How does a small helical protein hold on to a surface that is both charged and greasy? The site on this target, a YolD-like protein from Bacillota, mixes lysines, arginines and glutamines with aromatic rings, aliphatic side chains and exposed backbone. A binder has to cover the nonpolar parts while leaving the polar groups with water or a hydrogen-bond partner.

Target sequence: MDLIHKKKENRAQIFQSFDSLKGFKEMIQECEVEIVSPRILSQDDYEILNERVHEIQKGKLVTIEYYDRINYKRITGVVSKINLDTQILQIVKTKINLKQISYIQLEE

Starting minibinder, 94 residues in four helices: SEEEIEKEIAKEIANVLIEILKEIIKEKEKKKDKKSKEIAKEAKELLKEIKEKDFKSVKELIEFLEERLKEAESGARIFVINQLLAALVRKLAQ

The two are predicted to dock like this:
């Protein structure tokens, strides 16, 4: 039995199901989003990441990588809103749950 | 049947996640600091939850992890779930 071939078919079904939501293509064009490979974070990396979350401020230029619907994405943009109580970071029009962030770089 | 194939693929991926959780537990139990102990504890809890659930598809497994991440309140649980999501996405890319 060729489970590898069937896995690839299942992955395509999963992507198609997720792609039908919320005008995915238009959102990518507005935010200049890249699909990237997942980062594997050590415990120490994760602790640094948590510290950087608290350094994010409205008006700062940042680069964020995050989990979004079976993909990891990278976006660079100006922070329009951050709310630690609701755990939402907004970069331009893109809303990102802080729990899903895997990389933060504060640009100058 | 298509249902059986989808379930077998989900089981195979769930087994990969189970092995990752076992490695996390083994590594973190060797350490004595509070954060490593919390990570090992959360990994054991997730391991139990995955073993108890009969996933019928990869989509169901993904939704399970995404729901757990949304509900997670501790840094240790968030860390473990993100390890699993990263591994799952890498597995699907193969």
């Amino acid at each position: 039995m060729d489970l590898i071939h069937k896995k690839k078919e299942n992955r395509a079904q999963i992507f198609q199901s997720f792609d039908s939501l919320k005008g995915f293509k238009e959102m990518i064009q507005e935010c200049e989003v890249e699909i990237v490979s997942p980062r594997i974070l050590s415990q120490d990396d994760y602790e640094i990441l948590n510290e950087r979350v608290h350094e994010i401020q409205k008006g700062k230029l940042v680069t964020i990588e995050y989990y979004d619907r079976i993909n990891y994405k990278r976006i660079t943009g100006v922070v329009s809103k951050i709310n630690l109580d609701t755990q939402i970071l907004q970069i331009v029009k893109t809303k990102i749950n802080l729990k899903q962030i895997s990389y933060i770089q504060l640009e100058e | 049947s298509e249902e059986e194939i989808e379930k077998e693929i989900a089981k195979e991926i769930a087994n990969v996640l189970i092995e990752i959780l076992k490695e996390i537990i083994k590594e973190k139990e060797k350490k004595k600091d509070k954060k490593s102990k919390e990570i090992a504890k959360e990994a054991k809890e997730l391991l139990k939850e995955i073993k108890e659930k009969d996933f019928k598809s990869v989509k169901e497994l993904i939704e399970f992890l995404e729901e757990r991440l949304k509900e997670a309140e501790s840094g240790a649980r968030i860390f473990v779930i993100n390890q699993l999501l990263a591994a799952l996405v890498r597995k699907l890319a193969q």

All structures and effects on binding here are a model's plausible guesses, not measurements. Each candidate makes one or two substitutions in the current lead, the best binder so far, which at first is the starting design.

On the binder's fourth helix, L85 rests against target Y67, while R90 touches target P38 and I40 and hydrogen-bonds to the P38 backbone. Briefly, what does L85P/R90M do to binding?

Prediction: It impairs it severely, and no reliable complex emerges. Proline probably disrupts the helix, and methionine cannot supply arginine's hydrogen bond, but their shares of the damage cannot be separated.

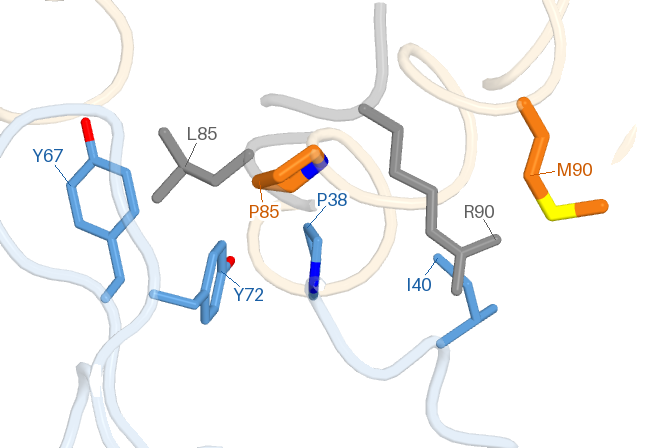
L85P/R90M laid onto the earlier pose near target P38, I40, Y67 and Y72, with old side chains gray, new ones orange and target residues blue. Only one of the repeated predictions is pictured each time, with dashes for its possible hydrogen bonds; the text counts only contacts that most of the models share.

In binder helix 3, K59 has no steady partner, whereas L69 meets target K99 through both packing and a backbone hydrogen bond. What consequence does K59L/L69I have for binding?

Prediction: Essentially none, so the current lead stays. I69 lies against target K99 and Q100, L59 grazes target R69, and binder E66 gains a salt bridge to that arginine. Isoleucine seems an adequate stand-in for the similarly sized leucine.

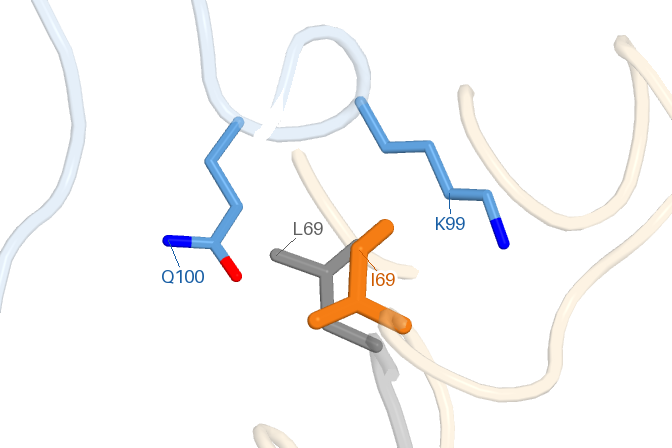
L69I beside target K99 and Q100.

Binder I5, in helix 1, only brushes target K6, and binder D33, in a loop, only brushes target Q43. Say we introduce I5W/D33T: gain, loss, or no real change?

Prediction: No real change, and neither substitution is kept. W5 reaches target Q13, T33 has no lasting contact, and binder I62 picks up target F18. Extra contacts evidently need not add up to a better design.

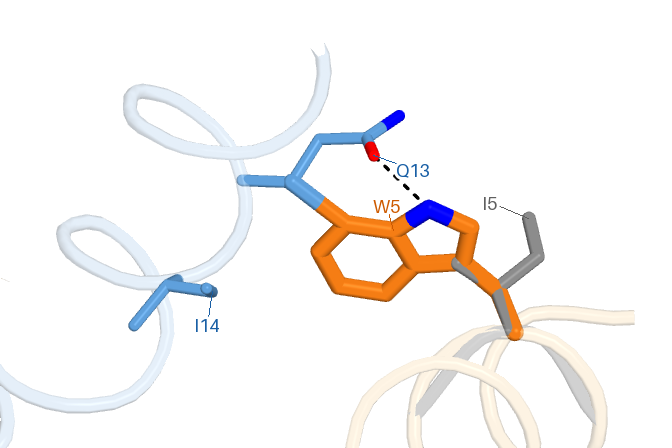
I5W near target Q13 and I14, with the old binder laid onto the new pose.

Binder E66, in helix 3, both leans on target Y67 and hydrogen-bonds to it. Does E66D compromise binding?

Prediction: Yes, badly. D66 still makes both kinds of contact with Y67, so the contacts do not explain the loss. Aspartate is one methylene shorter and may reach the tyrosine only with poorer geometry.

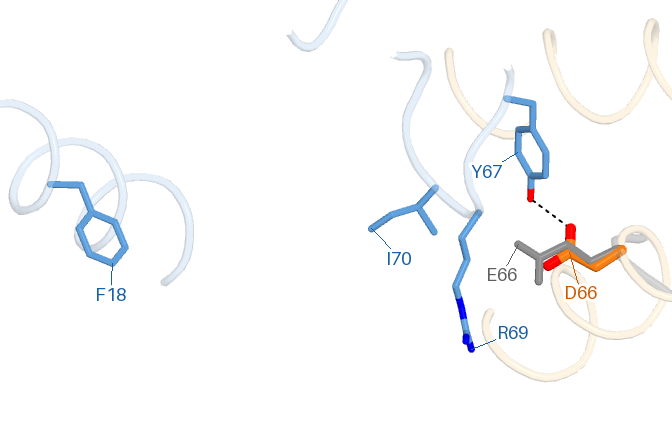
E66D among target F18, Y67, R69 and I70.

Binder L69 lays a nonpolar side chain against target K99, alongside its backbone hydrogen bond. If you tried L69D, what outcome would you anticipate?

Prediction: A steep decline, with the binder's placement left uncertain. An acid beside a lysine sounds attractive, but much of lysine is a hydrocarbon stem. Leucine probably covers that stem, where a short carboxylate would shed water with little in return.

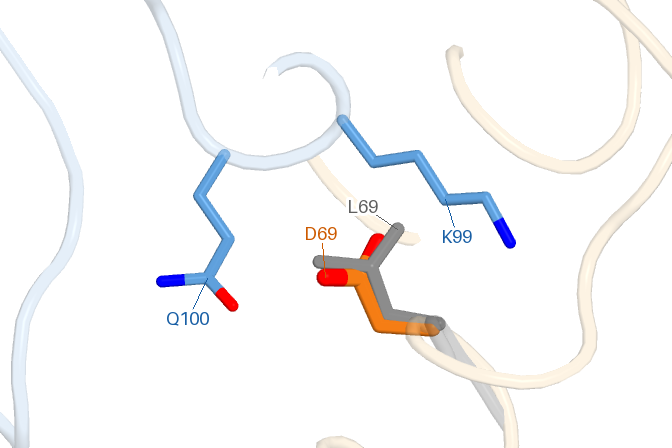
L69D laid onto the earlier pose, beside target K99 and Q100.

Binder A86, in helix 4, has a backbone hydrogen bond with target Y72. In brief, how does A86Y affect binding?

Prediction: It impairs it. Y86 keeps the bond and spreads over target P38, R39 and I40, but binder R90 loses its packing on P38 and I40 and its hydrogen bond to the P38 backbone. The ring appears to displace a useful neighbor.

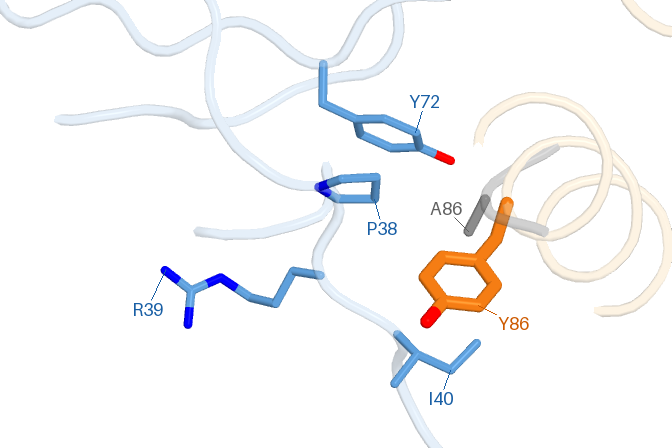
A86Y with target P38, R39, I40 and Y72.

A turn further along that helix, binder V89 nestles among target P38, Y67, I70 and Y72. What consequence does V89I have?

Prediction: Binding becomes much weaker, and no trustworthy arrangement of the chains is found. Isoleucine adds just one carbon, which suggests that valine already fills this hollow.

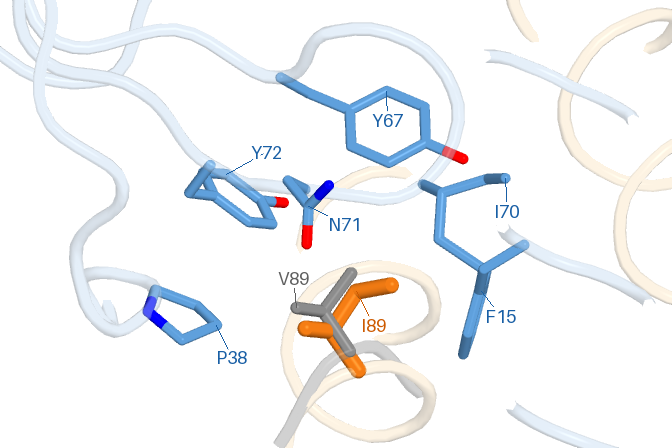
V89I among target F15, P38, Y67, I70 and Y72.

Also in helix 4, binder I78 contacts target Y46 and K99, while binder K91 has no regular partner. Suppose we make I78L/K91M: gain, loss, or no real change?

Prediction: A large loss. L78 retains K99 but lets go of Y46, and M91 stays unengaged. Target K99 also loses its packing with binder L69 and its backbone hydrogen bond with binder N82. Altered branching at 78 may unsettle this cluster, although K91M could contribute.

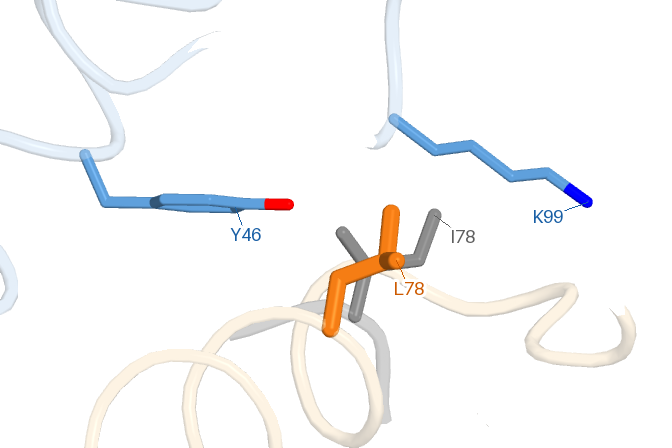
I78L next to target Y46 and K99.

Binder K70, late in helix 3, engages the target only through a backbone hydrogen bond to K99. Does K70M compromise binding?

Prediction: It doesn't; it strengthens it, and this candidate becomes the current lead. M70 preserves the bond and settles against target N97 and Q100. A flexible, uncharged side chain probably covers this surface better, and it may also relieve repulsion from target K99.

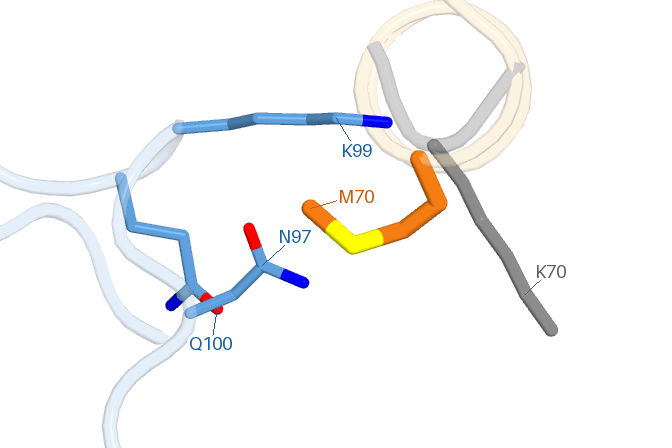
K70M with target N97, K99 and Q100.

Binder I62, in helix 3, touches target I70, while binder L88, in helix 4, makes no consistent contact. What would you anticipate from I62F/L88A?

Prediction: An improvement, so both substitutions join K70M in the current lead. F62 spans target Y67 and I70. Elsewhere, binder E6 gains packing on target I14, binder E12 gains a salt bridge to target R11, and the backbone bond from binder L69 to target K99 is regained. The ring's broader coverage is a plausible cause, but L88A may help by letting the helices shift.

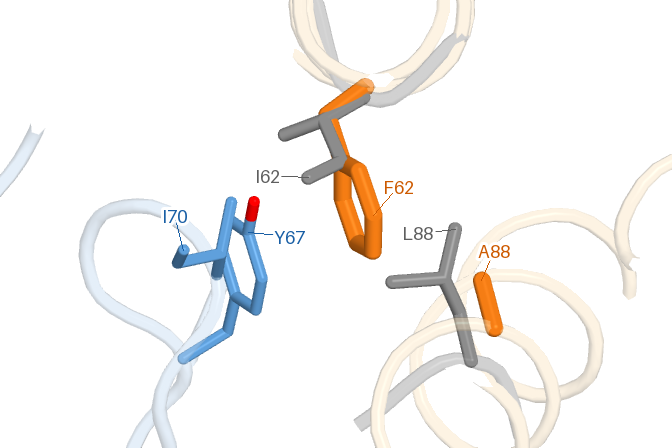
I62F/L88A with target Y67 and I70, the old binder laid onto the new pose.

Binder Q83, in helix 4, hydrogen-bonds to the backbone of target L41. Briefly, what does Q83N do to binding?

Prediction: It has no appreciable effect, and the current lead keeps glutamine. N83 forms the same bond, so a shorter amide apparently suffices here. Compare E66D, where an equal shortening is costly.

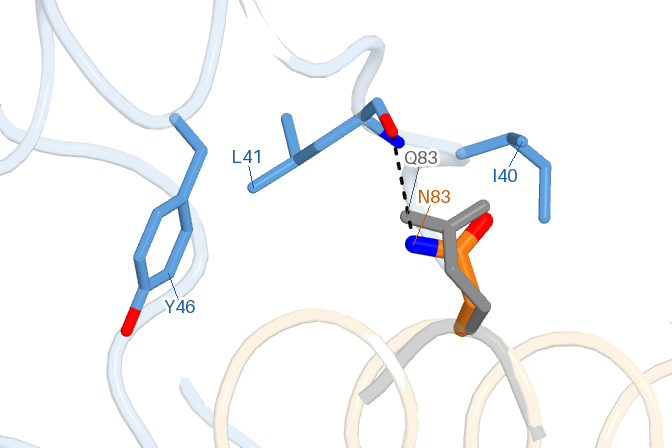
Q83N near target I40, L41 and Y46.

Binder I39, in helix 2, sits against target Q43, and binder N82, in helix 4, hydrogen-bonds to the backbone of target K99. What consequence does I39Y/N82V have?

Prediction: Binding becomes far weaker, with no well-defined complex to inspect. Valine's side chain cannot make asparagine's hydrogen bond, and tyrosine may crowd Q43. Either or both could be responsible.

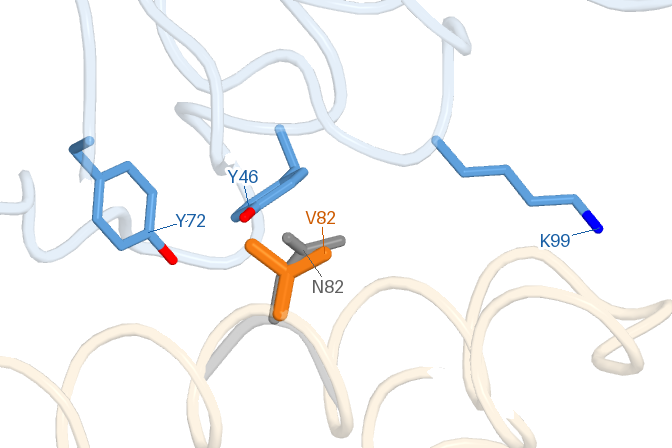
N82V laid onto the earlier pose, near target Y46, Y72 and K99.

Binder N82 thus still holds the backbone of target K99, while A87, on the same binder helix, lacks a steady contact. Say we build N82Q/A87V: gain, loss, or no real change?

Prediction: No real change, and the current lead stands. Q82 bonds to the backbones of target K99 and I101, and V87 skims target I40. However, binder I5 parts from target K7, and binder L69 loses its backbone bond to K99. The gains and losses may cancel.

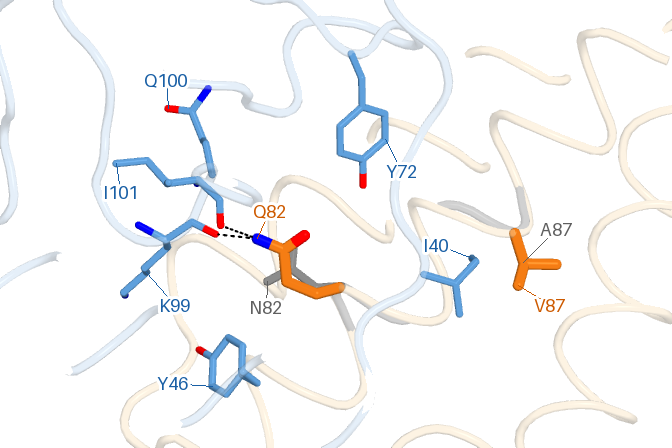
N82Q/A87V with target I40, Y46, Y72, K99, Q100 and I101.

Binder Q83 bonds to the backbone of target L41, and binder A86 has its backbone bond with target Y72. Does Q83M/A86L compromise binding?

Prediction: Yes, severely. The binder docks differently, with M83 against target F24, M27, I28 and C31, and L86 against M27. Losing a polar anchor while adding greasy bulk may both spoil the original fit and favor another nonpolar patch.

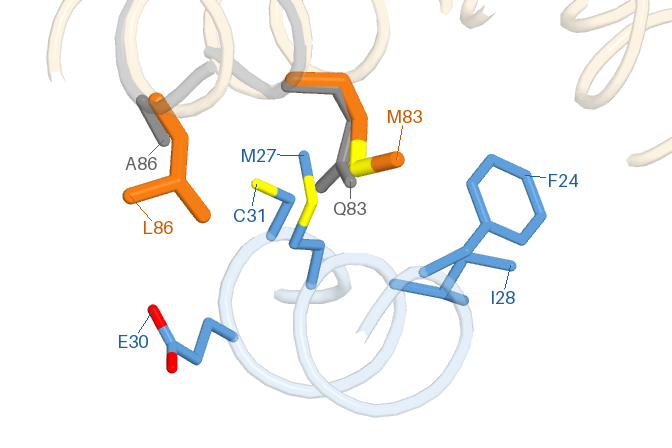
Q83M/A86L near target F24, M27, I28 and C31, with the old binder laid onto the new pose.

In the current lead, L69 lies against target K99 and Q100, and L92, in helix 4, against target R11 and F15. If you tried L69F/L92F, what would you expect?

Prediction: A sharp decline, and the binder no longer finds a convincing position. Rigid rings may not fit where the leucines do, though this pair cannot show which site objects.

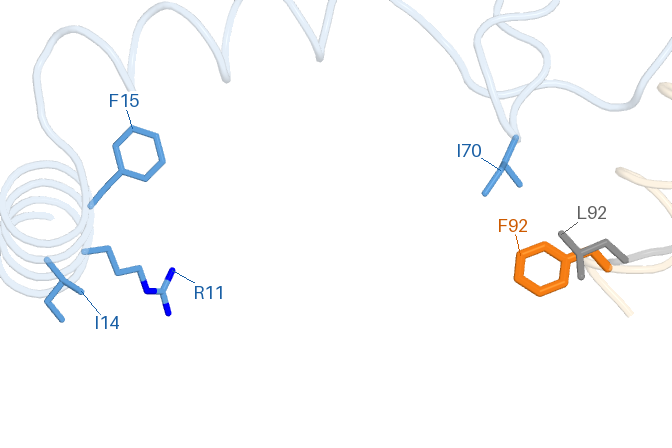
L92F among target R11, I14, F15 and I70.

Binder I5 now rests on target K6, K7 and N10, while binder E71, in helix 3, scarcely reaches target K99. In short, how does I5W/E71S affect binding?

Prediction: It has no real effect, and the pair is not carried forward. W5 contacts target N10 and I14, S71 remains marginal, and binder L92 loses its packing on target R11. As before, tryptophan seems to rearrange contacts without a net benefit.

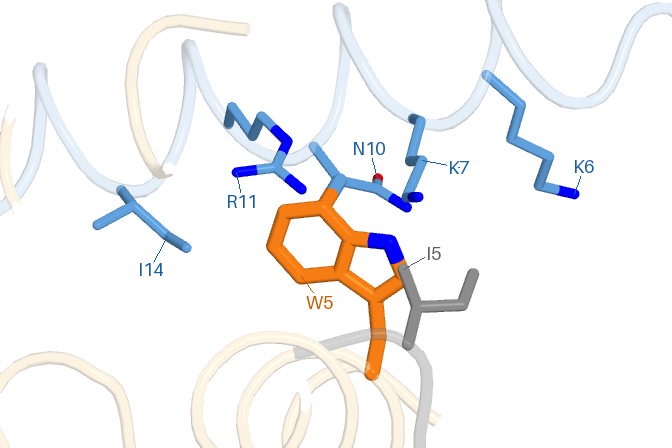
I5W with target K6, K7, N10, R11 and I14.

Binder L69 has its backbone bond to target K99 and its side chain against K99 and Q100. What consequence does L69W have for binding?

Prediction: Binding becomes much weaker, and the model cannot place the binder with any assurance. The indole is probably too large. With isoleucine tolerated, aspartate rejected and phenylalanine part of a losing pair, this position seems to need a medium aliphatic side chain.

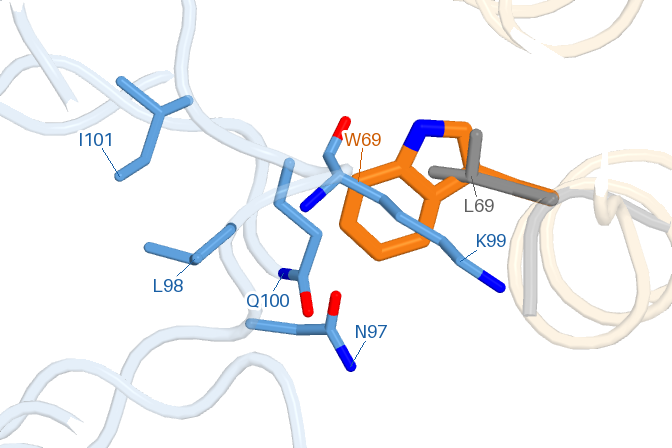
L69W laid onto the earlier pose, beside target N97, L98, K99, Q100 and I101.

The best design overall is the starting binder with I62F/K70M/L88A. It is predicted to bind far better than the start, through a confidently modelled interface.

Final sequence: SEEEIEKEIAKEIANVLIEILKEIIKEKEKKKDKKSKEIAKEAKELLKEIKEKDFKSVKELFEFLEERLMEAESGARIFVINQLLAAAVRKLAQ

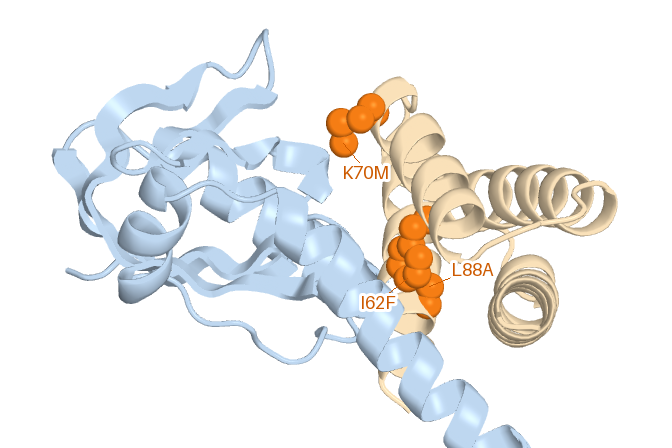
The final complex, with the target pale blue, the binder pale orange and the side chains changed by I62F/K70M/L88A as orange spheres.

What does this target want from a binder? The predictions favor an interface carried by helices 3 and 4. Around target P38, Y67, I70 and Y72, they favor closely fitted binder side chains: valine at 89, a small residue at 86 that leaves room for R90, and the full reach of glutamate at 66, with L85 alongside. Phenylalanine at 62 extends this patch, although its benefit is seen only together with L88A.

Around target K99, the predictions favor a medium aliphatic residue at binder position 69, methionine over lysine at 70, and probably isoleucine at 78. Amides at binder positions 82 and 83 grip exposed target backbone, and either length appears acceptable. Binder helix 1 adds packing and salt bridges around target K7 and R11, and its position 5 tolerates a larger residue.

The predictions argue against extra bulk at 86 or 89, an acid or a large ring at 69, and a shorter acid at 66. Less certainly, because the evidence comes from paired substitutions, they also disfavor proline within helix 4 and nonpolar replacements for the amides at 82 and 83.